Nanobody design against a bacterial four helix bundle protein

Target, a bacterial four helix bundle protein: MNPDKFKQRTQQLAIEIIKLVDELPPNAVGQAVGNQLVRAGTSVGANYRAACRAKSTADMVNKLKIVEEEADETLYWLEILVQAGIVPATRISLLYDEMNQILSMTIASIKTLRARKSQH

Starting nanobody, numbered sequentially along the chain: QVQLQESGGGLVQAGGSLRLSCAASGYTISNSTVGWYRQAPGKEREFVAAISSAGLIKYADSVKGRFTISRDNAKNTVYLQMNSLKPEDTAVYYCAADKSILSPDSYWGQGTQVTVSS

Computed backbone of the complex, before any changes:
């Protein structure tokens, strides 16, 4: 996947997460989980953009590790919403599947970069 | 009152194309996920395609590469472009829109018949 398409997909995900959070129950739980979701979910794309501007392979790997962590954390909070009975699984399946693909591709990219370089 | 109105169905020969429309009234289609489903006689209703409010798209494996879902927010309408149609695509096609992110309930259209002959 080229970087421009990845940037586009992660931005789309950020917008989808913002719209999801805006519709969560306006109570303490909805606000607490929503705040975590917005931070983690929007940071995926932001950190990918930083990875694209990396000054070395080691710097790029470090930035992509952050993308991985934020994508995984976003999936965790989405799972919490479903398991806690706040959001039906069917309502977030498109969002969840897309974020999971972003995570998988990020992991694969890190593996490839480490295999090509001596930074580990 | 919320209404979803499907149109564009009909009889077509195998290999042909149809474009289905789902026009909404009393409902802003850009605010939620809208999907297409189909049901052949004697079969369970099955998922075909969906588009989310931010534009995430999913297709059933059986239609991937042949069908394209899109949305025109100005016309408050979702489309399903169906190319390379097969007899197996024969069904009543329904559009559905999520009522809210917190509910499993959907608004449903009345359906439009698609018949693909060989």
């Amino acid at each position: 996947m080229n970087p421009d398409k990845f940037k586009q997909r992660t931005q789309q995900l950020a917008i989808e997460i913002i719209k999801l959070v805006d519709e969560l129950p306006p109570n303490a739980v909805g606000q607490a989980v929503g705040n975590q979701l917005v931070r983690a979910g929007t940071s995926v794309g932001a950190n990918y953009r930083a990875a694209c501007r990396a000054k070395s392979t080691a710097d790029m790997v470090n930035k992509l590790k952050i993308v991985e962590e934020e994508a995984d954390e976003t999936l965790y909070w989405l799972e919490i919403l479903v398991q806690a009975g706040i959001v039906p699984a069917t309502r977030i399946s498109l969002l969840y599947d897309e974020m999971n693909q972003i995570l998988s591709m990020t992991i694969a990219s890190i593996k490839t970069l480490r295999a090509r370089k001596s930074q580990h | 009152q919320v209404q979803l109105q499907e149109s564009g169905g009909g009889l077509v020969q195998a290999g042909g194309s149809l474009r289905l429309s789902c026009a909404a009234s009393g409902y802003t289609i850009s605010n939620s996920t809208v999907g297409w489903y189909r049901q052949a006689p004697g079969k369970e209703r099955e998922f075909v395609a969906a588009i989310s409010s931010a534009g995430l798209i999913k297709y059933a494996d059986s239609v991937k590469g042949r069908f394209t879902i899109s949305r025109d927010n100005a016309k408050n309408t979702v489309y399903l472009q169906m190319n390379s149609l097969k007899p197996e695509d024969t069904a009543v096609y329904y559009c559905a829109a999520d009522k809210s992110i917190l509910s499993p309930d959907s608004y449903w259209g009345q359906g439009t018949q698609v018949t693909v002959s060989s």

All structures and outcomes here come from prediction, and no affinity was measured.

Trial 1. L102V, in CDR3, left predicted binding about the same. The binder's Leu102 rested against the target's Pro25, and the shorter valine did likewise. Either nonpolar side chain apparently sufficed for this contact. The starting design remained the parent sequence.

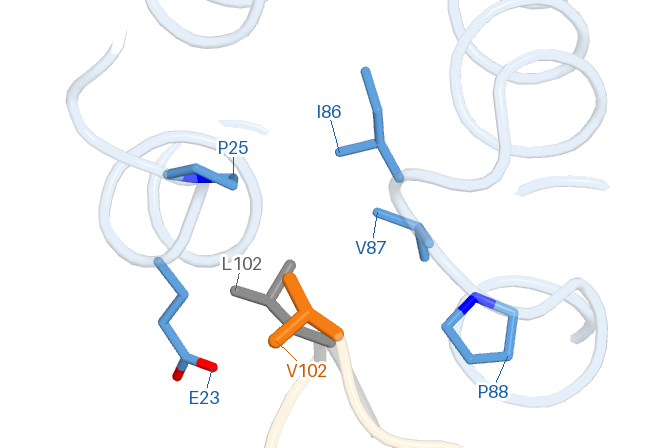
L102V near the target's Glu23, Pro25 and Val87, with the old side chain gray, the new one orange and target residues blue. Here and below, any dashes link polar atoms that lie close in one sampled model; the description keeps to bonds found in a majority of the models.

Trial 2. L56N in CDR2 and S103P in CDR3 together were predicted to weaken binding greatly. The binder's Leu56 had lain against the target's Glu16, Leu94, Leu95 and Glu98, and the backbone of Ser103 had hydrogen-bonded to the target's Arg91. The variant could not be placed reliably. Asparagine is a polar substitute for a leucine, and proline restricts the backbone, so either could have been responsible. Neither was kept.

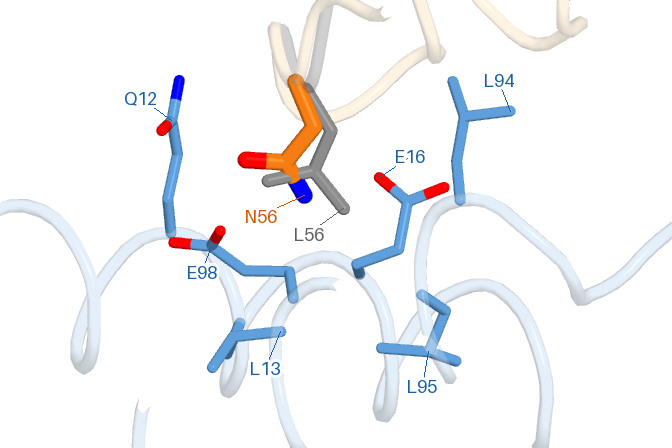
L56N, laid onto the parent's pose, with the target's Glu16, Leu94, Leu95 and Glu98.

Trial 3. With S52N in CDR2, the design was expected to be a much weaker binder. The small hydroxyl side chain of Ser52 had formed a hydrogen bond with the target's Glu16, and the variant had no dependable binding arrangement. Asparagine can also donate hydrogen bonds, so its extra size or different geometry was the likelier problem. Serine stayed.

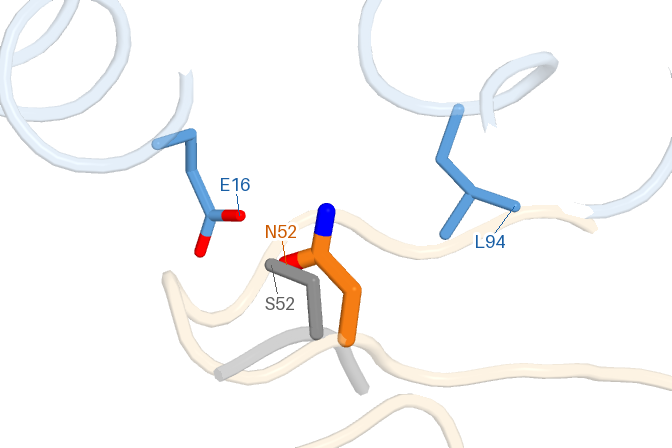
S52N with the target's Glu16 and Leu94.

Trial 4. S106D, in CDR3, came out level in the prediction. The binder's Ser106 hydrogen-bonded to the target's Arg91, and aspartate turned this into a salt bridge. The charge pairing may have only offset the cost of drawing a carboxylate away from water. The parent sequence was unchanged.

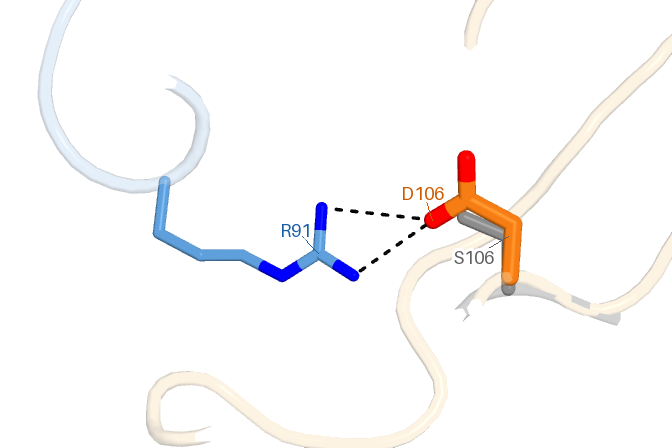
S106D beside the target's Arg91.

Trial 5. L56V was expected to hurt badly. In place of leucine's contacts with the target's Glu16, Leu94, Leu95 and Glu98, the model offered no trustworthy complex. Valine is still nonpolar but one carbon smaller, which suggested that this position had to fill enough space between the two target helices. Leucine was retained.

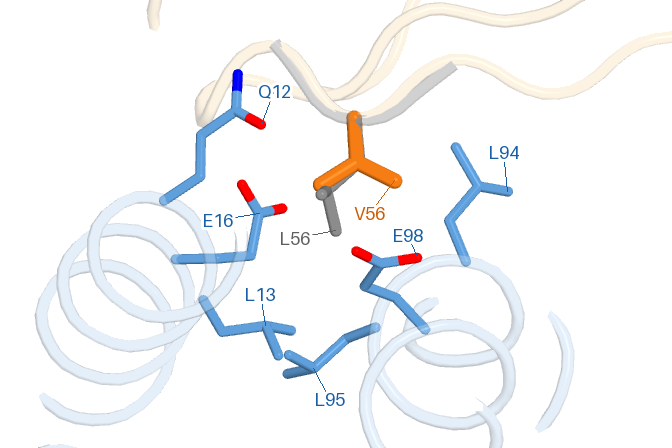
L56V, superimposed on the parent's pose, among the target's Glu16, Leu94, Leu95 and Glu98.

Trial 6. I101R, in CDR3, was predicted to strengthen binding. Isoleucine had packed against the target's Leu20, Glu23 and Arg91. Arginine left Arg91, lay along Lys19, Leu20 and Glu23, and formed salt bridges with Glu16 and Glu23, while its backbone also hydrogen-bonded to Glu23. Its long stem probably preserved the nonpolar packing as its charged tip paired with the acidic helix face. Elsewhere, the binder's Asn31 in CDR1 gained a hydrogen bond to the target's Lys19, and the binder's Ala50 lost contact with the target's Leu94. This variant became the parent sequence.

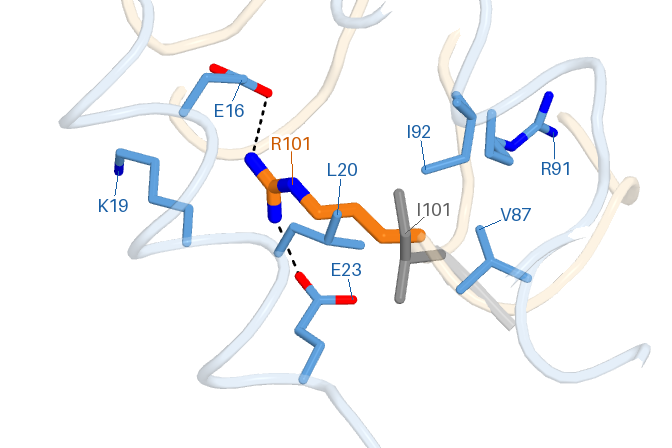
I101R with the target's Glu16, Lys19, Leu20, Glu23 and Arg91.

Trial 7. L102V, now alongside Arg101, came out ahead in the prediction. In this parent, Leu102 touched the target's Glu23, Leu24 and Pro25, and valine exchanged Pro25 for Val87. CDR2 also made new contacts: Ser52 packed against the target's Glu16, Ser53 hydrogen-bonded to Lys19, and the Ala54 backbone bonded to Gln12. The same replacement had been neutral in trial 1, so the smaller side chain may have helped only once Arg101 had changed how the loop sat. It was carried forward.

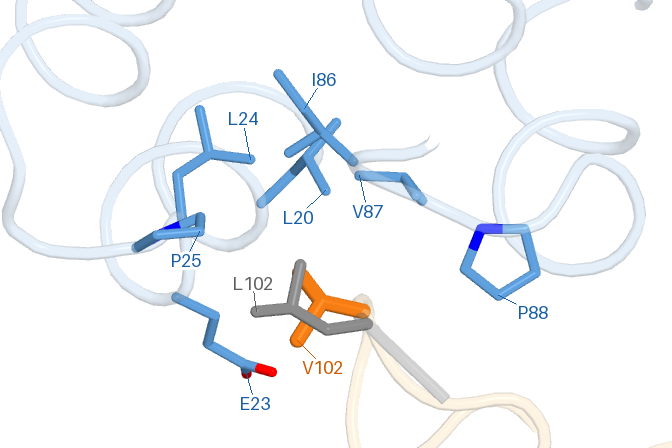
L102V with the target's Glu23, Leu24, Pro25 and Val87.

Trial 8. The CDR3 pair K99G and R101Y came out behind in the prediction. Lys99 had only grazed the target's Arg91, and glycine made no lasting contact. Tyrosine at 101 packed broadly and hydrogen-bonded to the target's Glu16, but gave up the salt bridges to Glu16 and Glu23. The binder's Asn31 also lost its bond to the target's Lys19, and Val102 left the target's Val87. The missing charge at 101 was a plausible cause, though glycine may also have loosened the loop. Both replacements were dropped.

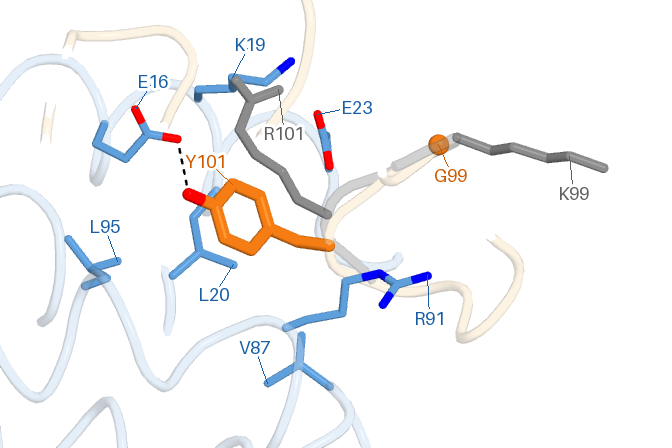
R101Y and K99G with the target's Glu16, Lys19, Glu23 and Arg91.

Trial 9. S106T made no real difference to predicted binding. Threonine kept a hydroxyl and hydrogen-bonded to the target's Arg91 just as serine had. Together with trial 4, this suggested that several small polar side chains could serve here. The parent sequence kept serine.

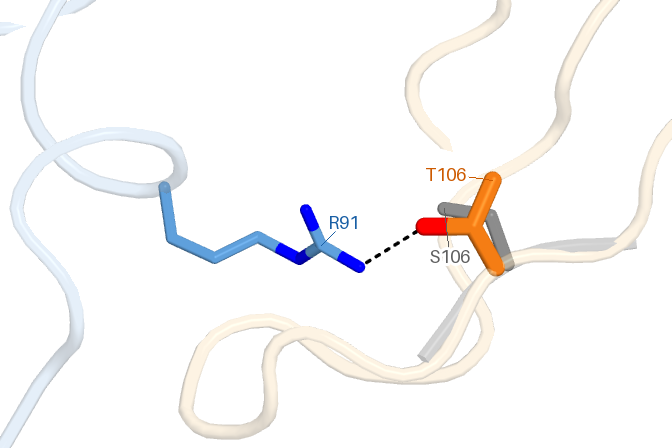
S106T next to the target's Arg91.

Trial 10. S52R was predicted to weaken binding sharply. Ser52 had both packed against and hydrogen-bonded to the target's Glu16, whereas the arginine variant found no reliable placement. A positive charge might seem to suit a glutamate, but there was probably too little room, as with asparagine. It was not adopted.

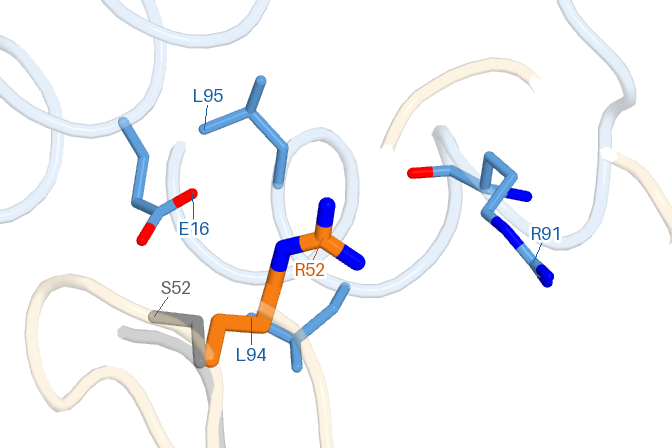
S52R, laid onto the parent's pose, near the target's Glu16, Arg91, Leu94 and Leu95.

Trial 11. R101Q was expected to give a far weaker binder. Glutamine still touched the target's Leu20 and Glu23 and kept the backbone bond to Glu23, but the salt bridges vanished. The binder's Asn31 bond to Lys19, Ser52 packing on Glu16 and Ala54 bond to Gln12 went too, although Ala50 regained the target's Leu94. Pairing with the target's glutamates evidently outweighed any repulsion between arginine and the target's nearby Lys19. Arg101 stayed.

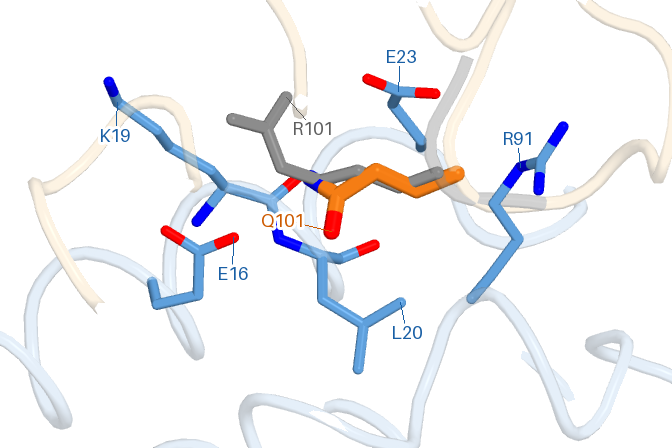
R101Q with the target's Glu16, Lys19, Leu20 and Glu23.

Trial 12. G55T, in CDR2, was expected to hurt. Glycine and threonine each only brushed the target's Gln12, but the neighbours changed: the binder's Ser52 stopped packing against the target's Glu16, and the Ala54 backbone lost its bond to Gln12. A side chain branched close to the backbone may have distorted the loop. The parent sequence kept glycine.

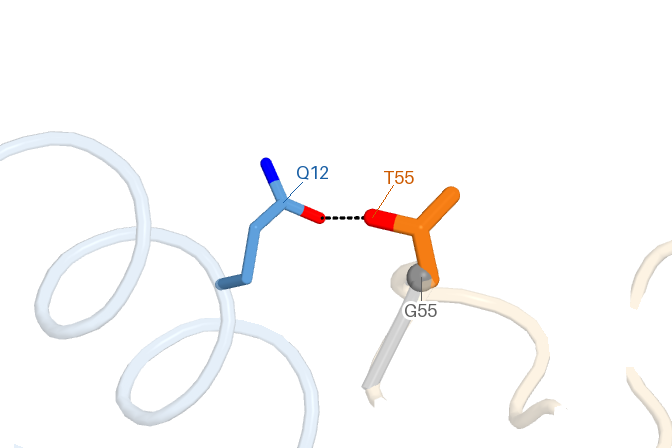
G55T beside the target's Gln12.

Trial 13. Together, A54T and L56I in CDR2 were expected to make a stronger binder. Threonine retained alanine's backbone bonds to the target's Gln12 and Glu16 and its packing on Gln12, Ile15 and Glu16. Its hydroxyl added hydrogen bonds to Glu16 and to the backbone of Gln12. Isoleucine, as large as leucine, kept the contacts with the target's Gln12, Leu13, Glu16, Leu94 and Glu98 but lost Leu95. The new hydrogen bonds offered a possible explanation, but neither replacement was tried alone. Both entered the parent sequence.

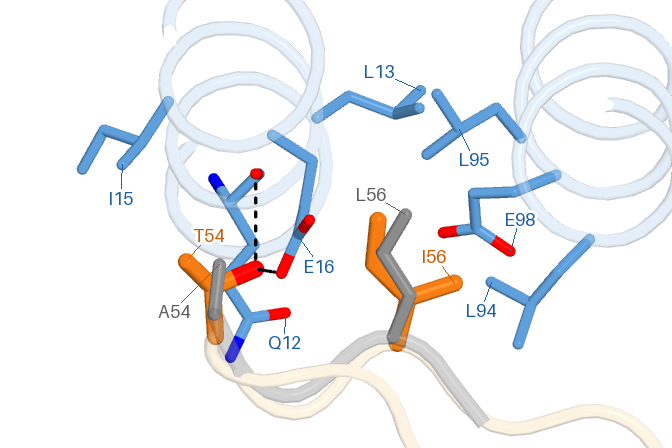
A54T and L56I with the target's Gln12, Leu13, Ile15, Glu16, Leu94 and Glu98.

Trial 14. The combination of S52Y and G55L fell far behind in the prediction. Tyrosine reached the target's Leu94 and Leu95 and bonded to the Leu95 backbone, but lacked serine's hydrogen bond to Glu16. Leucine at 55 hardly met the target's Gln12. The binder's Phe47 and Lys58 gained contact with the target's Leu94, and Lys58 paired with Glu98, while the binder's Ile56 left Leu94 and Asn31 left Lys19. This pattern suggested that the added bulk had shifted the binder, though the blame could not be assigned to one replacement. Both were discarded.

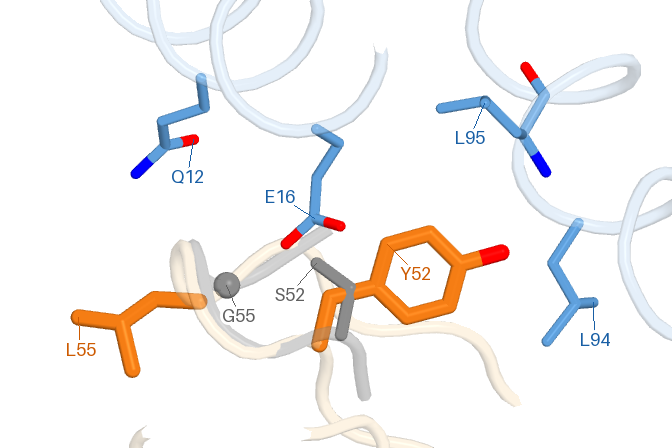
S52Y and G55L with the target's Gln12, Glu16, Leu94 and Leu95.

Trial 15. K99D was expected to hurt greatly. Lys99 had scarcely touched the target's Arg91, yet the variant yielded no convincing complex. Direct contacts did not explain this, and the charge reversal may instead have disturbed the shape of CDR3. Lysine remained.

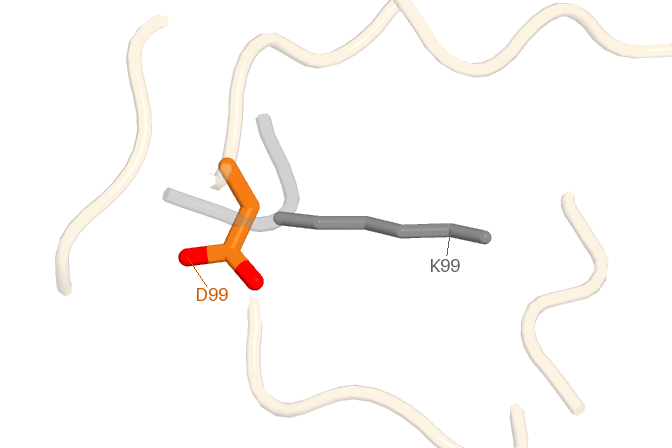
K99D, with no target residue close enough to be drawn.

Trial 16. With S53A in CDR2, predicted binding held steady. Alanine lost the serine side chain's hydrogen bonds to the target's Glu16 and Lys19 but kept the backbone bond to Glu16. The hydroxyl therefore appeared to add little, perhaps because water could take its place. The parent sequence did not change.

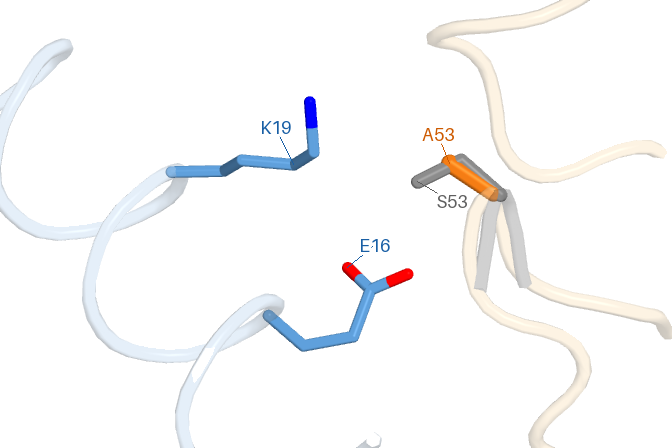
S53A with the target's Glu16 and Lys19.

Trial 17. G55S was expected neither to help nor to hurt. Like glycine, serine made only glancing contact with the target's Gln12. Unlike threonine, it cost no neighbouring contacts, consistent with a loop that could accept a small, unbranched side chain. Glycine was kept.

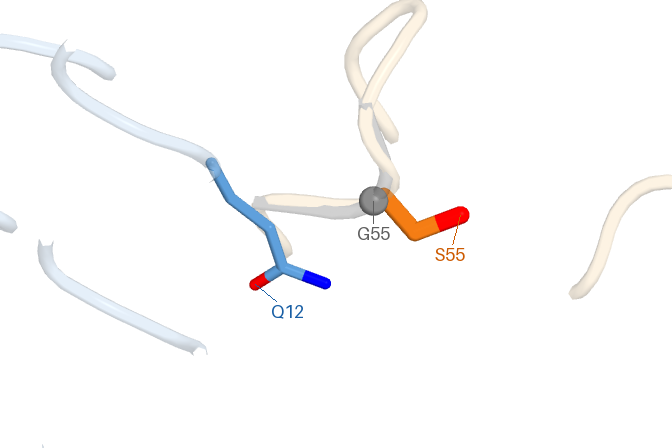
G55S near the target's Gln12.

Trial 18. D98G, in CDR3, was predicted to weaken binding severely. Asp98 had packed against the target's Arg91 and formed a salt bridge with it, and the glycine variant could not be positioned with confidence. Removing that charge partner probably cost the loop an anchor, and added flexibility may have contributed. Aspartate stayed.

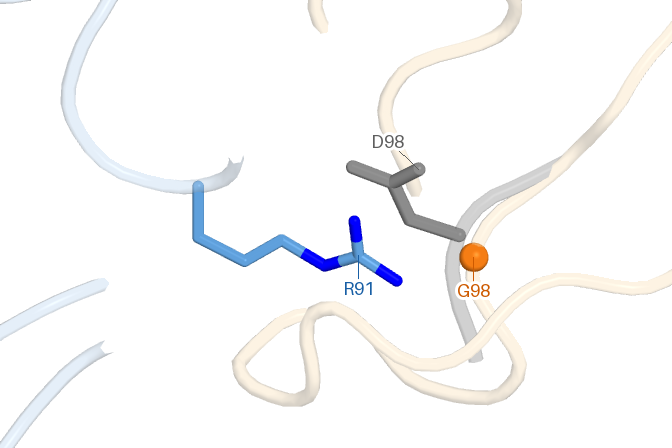
D98G, placed on the parent's pose, with the target's Arg91.

Trial 19. S52R, this time with Thr54 and Ile56 present, again came out far behind in the prediction. Serine's close contact and hydrogen bond with the target's Glu16 gave way to an unreliable model of the complex. The altered neighbours had apparently made no room for arginine, and the parent sequence stood.

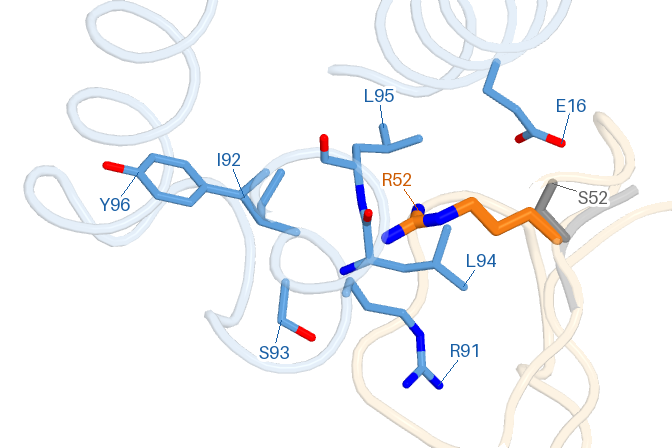
S52R, overlaid on the parent's pose, with the target's Glu16, Arg91, Leu94 and Leu95.

The best design came from trial 13 and carried A54T, L56I, I101R and L102V. It was expected to be a much stronger binder than the starting nanobody, and its interface was modelled with confidence.

Final sequence: QVQLQESGGGLVQAGGSLRLSCAASGYTISNSTVGWYRQAPGKEREFVAAISSTGIIKYADSVKGRFTISRDNAKNTVYLQMNSLKPEDTAVYYCAADKSRVSPDSYWGQGTQVTVSS

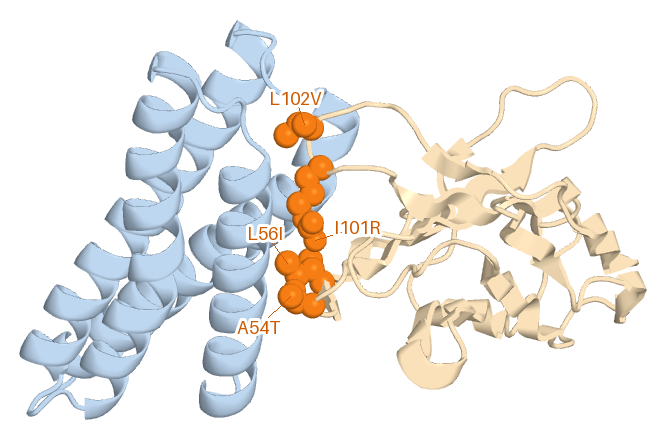
The whole final complex, with the target pale blue, the binder pale orange and side chains that differ from the start as orange spheres.

The predictions favored a binder that engaged both the target helix running from Gln12 to Glu23 and the region from Val87 to Glu98. In CDR3, they favored arginine at 101 to pair with the target's Glu16 and Glu23, with valine beside it at 102. They also favored aspartate at 98 facing the target's Arg91, which was further held by the binder's backbone at 100 and 103 to 105. In CDR2, they favored serine at 52 against the target's Glu16 and a nonpolar side chain of leucine or isoleucine size at 56, with Thr54 and Ile56 supported as a pair. The binder's Asn31 and Lys58 contacted the target's Lys19 and Asp97 but were never varied.

The binder tolerated serine or alanine at 53, glycine or serine at 55, and serine, threonine or aspartate at 106. The predictions argued against larger side chains at 52, threonine at 55, valine at 56, loss of the charge at 98 or 101, and aspartate at 99.